The starting design is a helical minibinder of 80 residues, modelled against an ArnR1-like winged helix-turn-helix domain-containing protein from Candidatus Methanomassiliicoccus intestinalis. Its first helix supplies most of the interface, with help from helix 3 and the following loop.

Target sequence: MTETYFDRLVKDVLLVINNHPGCCSYTDLLDYAGSKNISEGGLGSVLSHLSLMEFVTVSEKTVYKITAKGTMHLRKCRALPDNQTKLDFLEGL

Starting binder: SLSRSEQARRIELDFHRRLFDAEAAGASDAEIARIIRDTIRKLRAIGAYDRADAFIDYLASEASKYNDSTRRAIERVLAD

Modelled complex:
Amino acid sequence: MTETYFDRLVKDVLLVINNHPGCCSYTDLLDYAGSKNISEGGLGSVLSHLSLMEFVTVSEKTVYKITAKGTMHLRKCRALPDNQTKLDFLEGL
Amino acid sequence: SLSRSEQARRIELDFHRRLFDAEAAGASDAEIARIIRDTIRKLRAIGAYDRADAFIDYLASEASKYNDSTRRAIERVLAD
Repeated sequence: MTETYFDRLVKDVLLVINNHPGCCSYTDLLDYAGSKNISEGGLGSVLSHLSLMEFVTVSEKTVYKITAKGTMHLRKCRALPDNQTKLDFLEGL
Repeated sequence: SLSRSEQARRIELDFHRRLFDAEAAGASDAEIARIIRDTIRKLRAIGAYDRADAFIDYLASEASKYNDSTRRAIERVLAD
């Protein structure tokens, strides 16, 4: 298996944060976790992983923002839209 | 060679993946406690004592957010 469920979830949560630029709250992330039947503790593990990888920053412990490293990770995972894939292709030439 | 800070970060990254997988798989409190103790041991073995203490404090503060097996595992380790 080339990607674990944890790896997919890290990517998906990072994408949620990316889609709420500057305003992704912990409550937004709890709602997302609930929709995926993920415990609050499981979400905590994912968020700790994202922070340790430096893919996100947290202000006042409640608002998550994606970093340039996080955006690059999403590009490498091809989680961003088609123009991201187009940009990756052009840079790879 | 990796700095102590980078080695500790890698140990903690590994912990969060292991804990997530164990909780999702319905692992027993004994298995989860082993994951926690292993992480503490690894941090101490590289001399990252402040990180090990912070890690223990983190688990104590977050215990109620986890499922019952994980919460019991944390409580078991804290009783050490």

Along binder helix 1, R9, E12 and L13 gather around target L52, H16 lies against target S45 and S48, R17 and F20 meet the region around target F6, and E23 reaches target S39. Further along, binder Y58 hydrogen-bonds to target S48, while K65 and Y66 sit by target G41. All structures and binding effects here are computed, not measured, and may be mistaken.

Each step alters the reference, meaning the best design so far. Substitutions are always in the binder, and target residues are marked as such.

Step 1 is Y66T: a probable large impairment of binding. The tyrosine ring rests on target G41, and with threonine the binder has no reliable placement. Glycine leaves its backbone exposed to a flat ring, and a short, branched side chain probably cannot cover that surface.

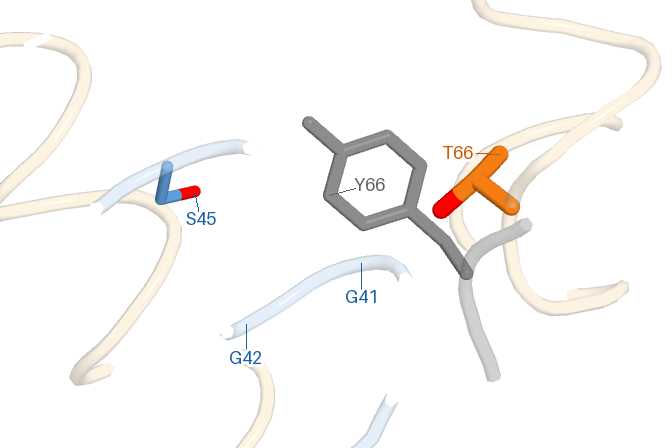
Y66T beside target G41, G42 and S45, with the old side chain gray, the new one orange and target residues blue. Each close-up shows one of several predicted models, with close polar atoms joined by dashes; the description keeps to bonds found in a majority of the models.

Step 2 combines L13E and Y66E. According to the prediction, this variant binds far worse than the reference. L13 normally nestles against target H49, L52 and M53. Both substitutions put charge at packing sites, but the variant's position is uncertain and their effects cannot be separated.

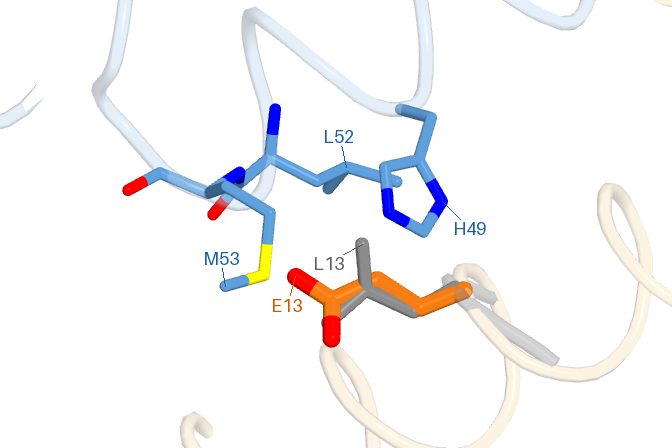
L13E, laid onto the earlier design's pose, with target H49, L52 and M53.

Step 3 tries L13H alone. My read is probably a large loss in affinity. No dependable complex emerges, but a polar ring plausibly suits the greasy side chains of target L52 and M53 less well than leucine does.

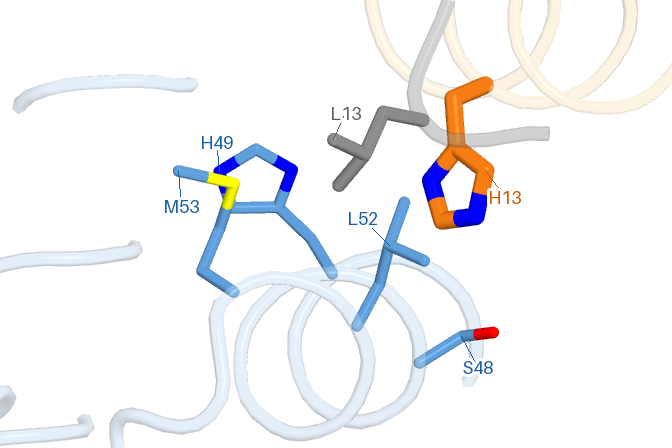
L13H with target S48, H49, L52 and M53.

With E23S, step 4, the binder is expected to bind much less tightly. Glutamate hydrogen-bonds to S39 in a target loop. Serine may be too short to reach, although the model cannot place this variant with confidence.

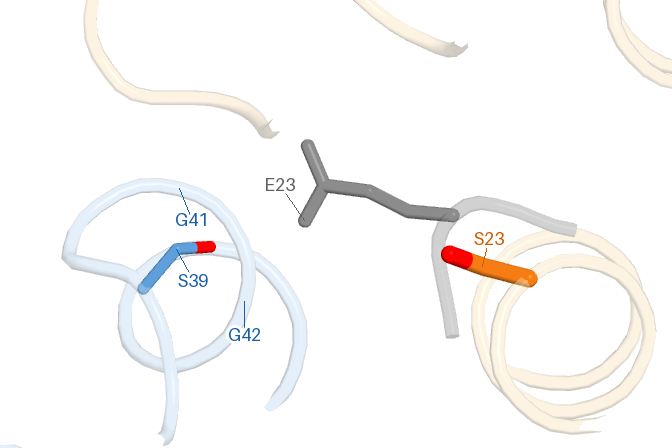
E23S near target S39, G41 and G42.

Once R9M and K65F are introduced in step 5, the predicted interaction weakens sharply. R9 lies against target L52 and hydrogen-bonds to its backbone, a bond methionine's side chain cannot make. K65 rests on target E40, an acidic neighbour that should suit lysine better than phenylalanine, and shares a backbone hydrogen bond with target G41. The new contacts are unresolved, and either change could be responsible.

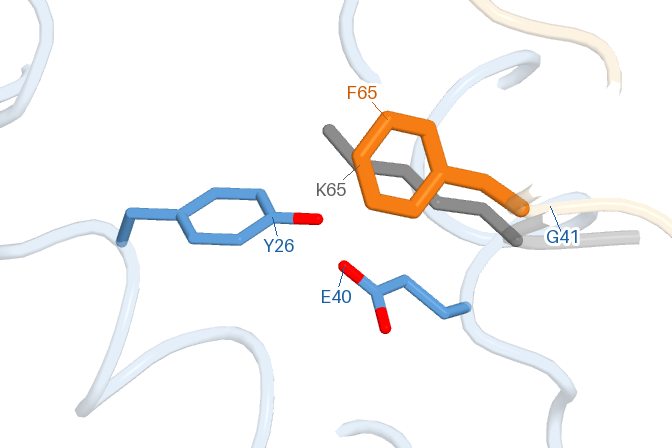
K65F with target Y26, E40 and G41.

Step 6 is F20V: a probable wash, so the reference stays. Phenylalanine touches target Y5, F6, L9, G42 and S45, and valine keeps Y5, F6 and G42. Elsewhere, binder H16 gains a hydrogen bond to target S45, D21 gains one to the target F6 backbone, and A24 meets target Y5, while Y58 loses its bond to target S48. These adjustments may offset the smaller side chain.

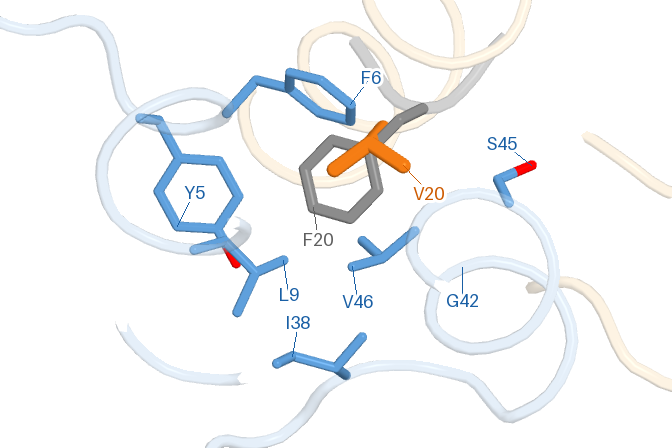
F20V among target Y5, F6, L9, I38, G42, S45 and V46.

Step 7 pairs H16T with E23D, and the prediction is worse binding than the reference. Threonine keeps target S48 and trades S45 for packing and a hydrogen bond with target H49. Aspartate holds target S39 and adds contacts with G41 and the G42 backbone. However, binder R9 stops packing against target L52, and K65 loses target E40 and G41. The local gains may come at the expense of both ends of the interface.

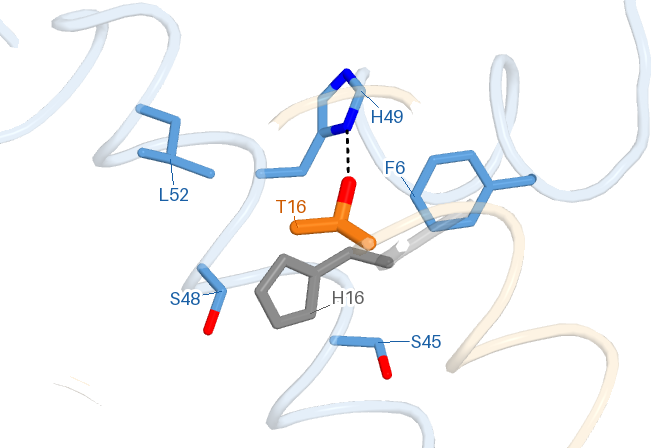
H16T with target F6, S45, S48, H49 and L52.

With E23Q in step 8, binding is expected to be less tight. Glutamine has the length to reach target S39, but its placement is uncertain. A neutral amide may accept that hydrogen bond less strongly than a carboxylate.

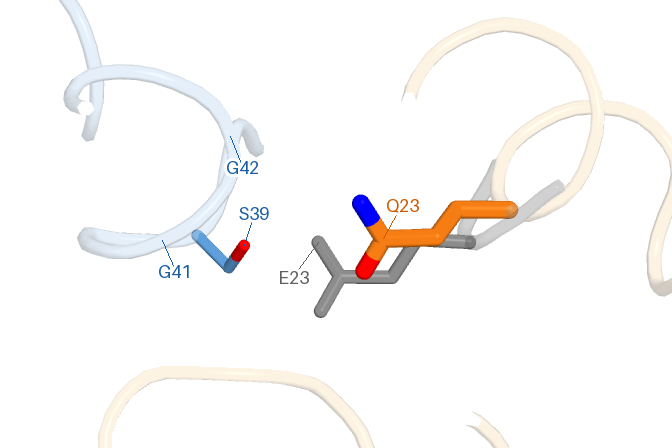
E23Q beside target S39, G41 and G42.

Once R17V is introduced in step 9, the modelled interaction weakens. Arginine hydrogen-bonds to target T4, leans on F6 and forms a salt bridge with D7. Valine can make neither polar contact, a likely explanation, though there is no trustworthy structure to check.

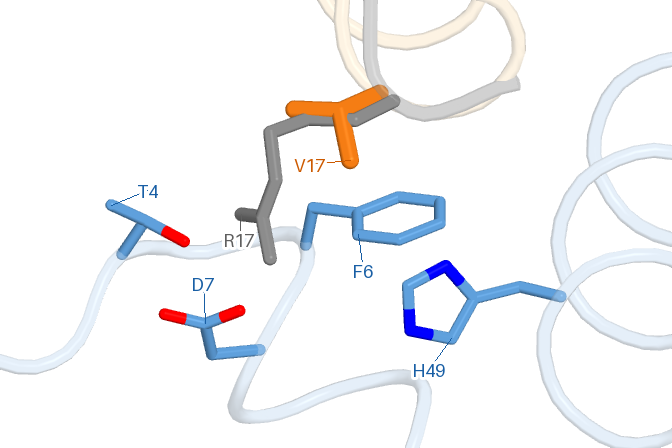
R17V with target T4, F6, D7 and H49.

Step 10 is F20Y: probably a severe impairment. The variant finds no clear binding position. Since valine is tolerated here, the likely trouble is the added hydroxyl, which may crowd the largely nonpolar patch at target Y5, F6 and L9 or be buried without a partner.

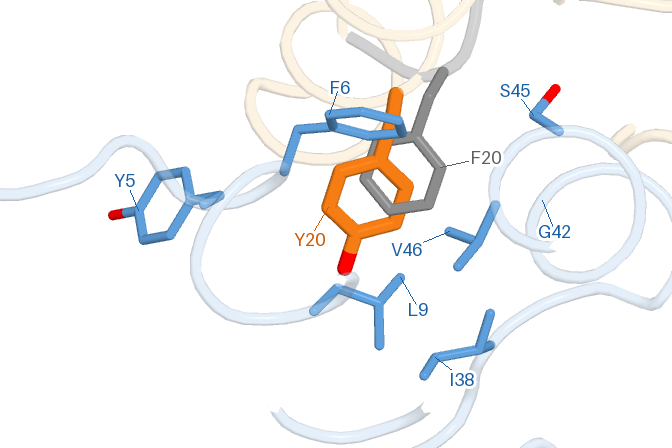
F20Y among target Y5, F6, L9, I38, G42, S45 and V46.

Step 11 tests Y66F, which is predicted to bind better than the reference and is carried forward. The ring covers target G41 just as before, so that contact does not explain the gain. Perhaps the hydroxyl costs something to desolvate and returns little. In this new reference, binder R9 forms a salt bridge with target E54, and E12 only grazes target L52.

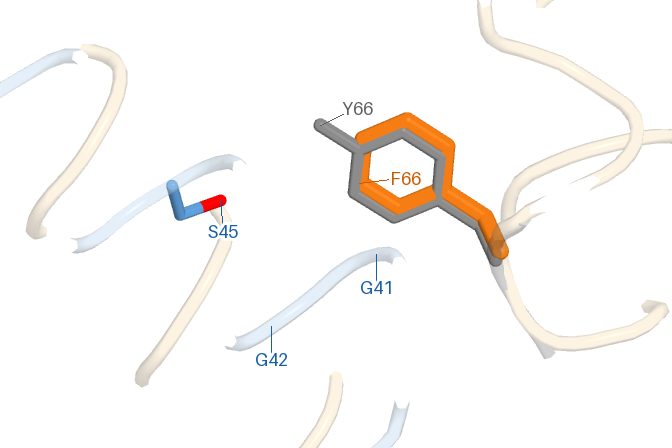
Y66F beside target G41, G42 and S45.

Step 12 brings E12L and E23D, which I read as a probable loss in affinity. Leucine still only brushes target L52, and aspartate keeps the hydrogen bond to target S39. The contacts leave this result unexplained.

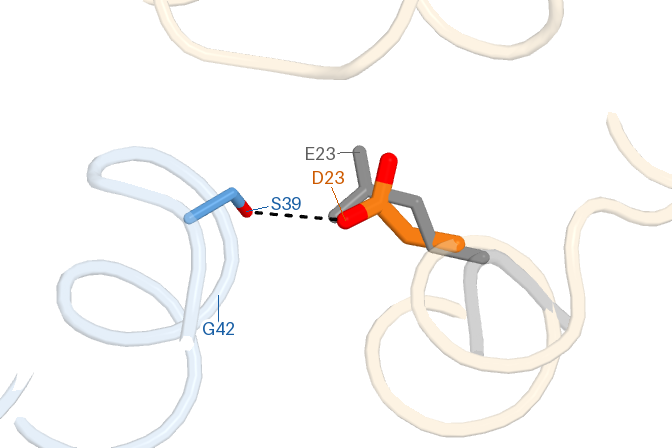
E23D with target S39 and G42.

With R9K and R51E, step 13, the binder is expected to hold less tightly. Lysine preserves both the packing against target L52 and the salt bridge to target E54. On helix 3, R51 skims target L52, whereas glutamate makes no lasting contact. Reversing a charge near an acidic target residue could be unfavorable, but neither substitution is isolated.

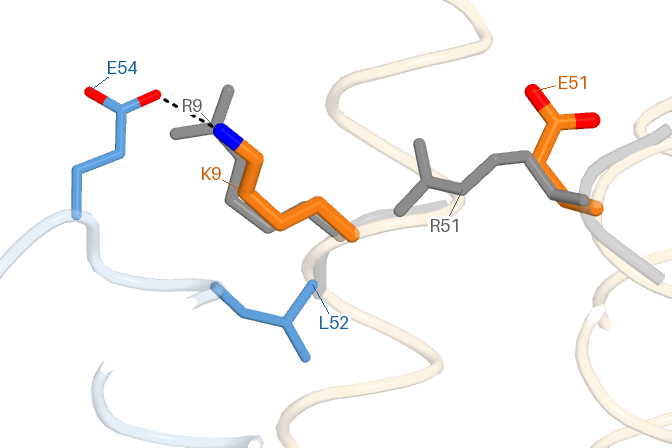
R9K and R51E near target L52 and E54.

Once H16T and D29E are introduced in step 14, the computed interaction weakens greatly. H16 lies against target S45 and S48, while D29, on helix 2, has no regular target partner. Without a reliable model of the new complex, the cause remains open.

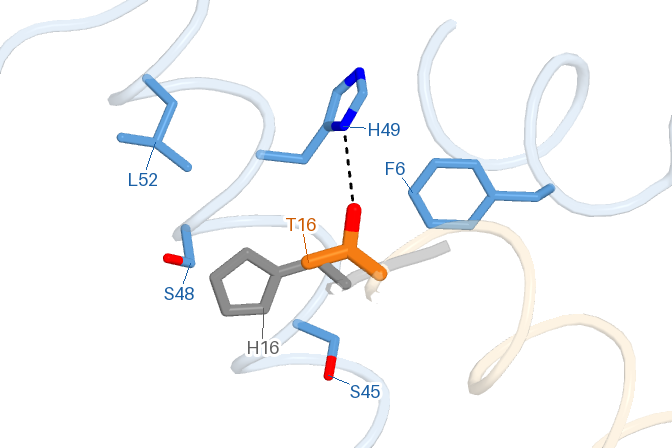
H16T beside target F6, S45, S48, H49 and L52.

Step 15 is F66A: a probable major impairment. Alanine removes the ring over target G41, and the binder no longer settles convincingly. Together with Y66T, this suggests that the site needs a broad aromatic face.

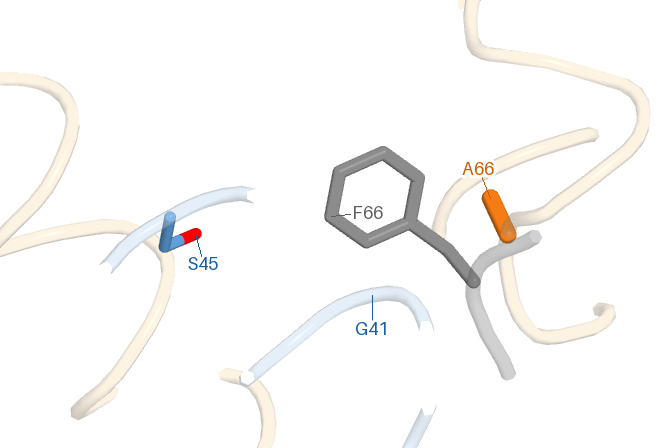
F66A with target G41 and S45.

Step 16 joins R9N and E12Y. According to the prediction, binding is far worse than for the reference. Asparagine lacks arginine's reach toward target L52 and its charge for target E54, while tyrosine adds bulk beside that same leucine. Either could matter, and the resulting arrangement is uncertain.

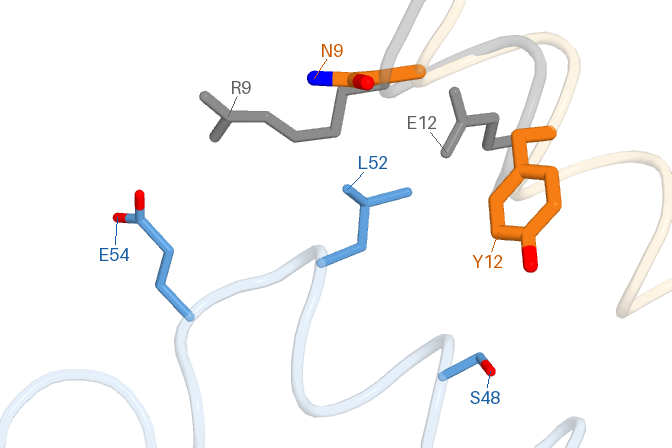
R9N and E12Y with target S48, L52 and E54.

Step 17 combines H16T and A24H. My read is probably a large gain in affinity, and both are kept. Threonine again lies against target S48 and H49 and hydrogen-bonds to H49. H24 reaches target Y5, where alanine had no stable contact, plausibly extending the interface through ring packing. H16T also appears in two losing pairs, so its companion seems to matter, but neither substitution is tested alone and the credit belongs to the pair.

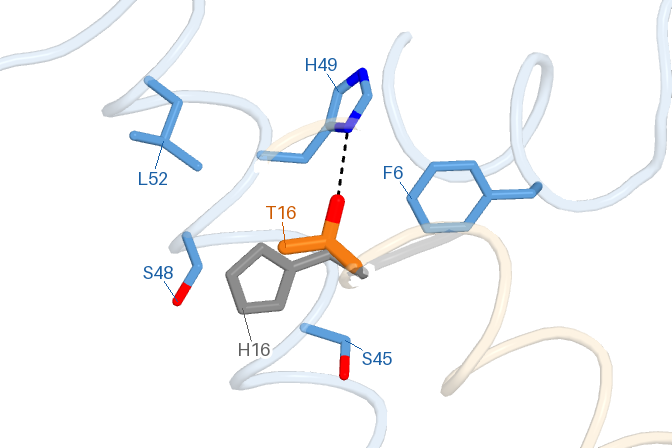
H16T among target F6, S45, S48, H49 and L52.

The best design overall carries H16T, A24H and Y66F. Its interface is confidently modelled, and it is predicted to bind far better than the start.

Final binder: SLSRSEQARRIELDFTRRLFDAEHAGASDAEIARIIRDTIRKLRAIGAYDRADAFIDYLASEASKFNDSTRRAIERVLAD

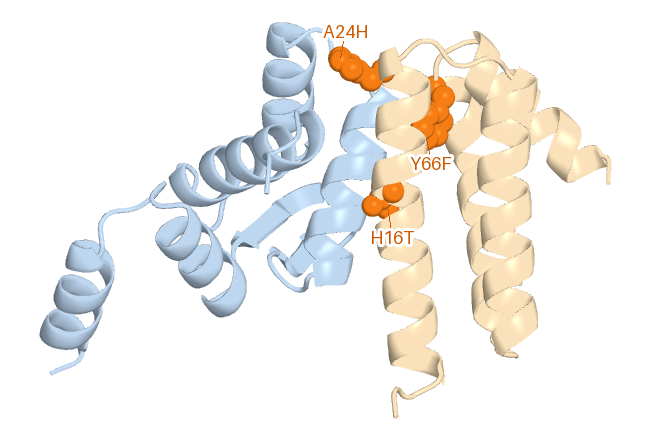
The final complex, with the target pale blue, the binder pale orange and the side chains changed by H16T, A24H and Y66F as orange spheres.

For this target, the predictions favor a helix with a nonpolar center: binder L13 against target H49, L52 and M53, and F20 against target Y5, F6 and L9, with valine tolerated at 20. Around it they favor long, charged side chains, with R17 for target T4 and D7 and E23 for target S39. R9 beside target L52 also looks worth keeping, though it is only tested in pairs. T16 and H24 are favored together, engaging target H49 and Y5, as is phenylalanine at 66 over target G41. The predictions argue against polar residues at 13, tyrosine at 20, valine at 17, a shorter or neutral side chain at 23, and small residues at 66.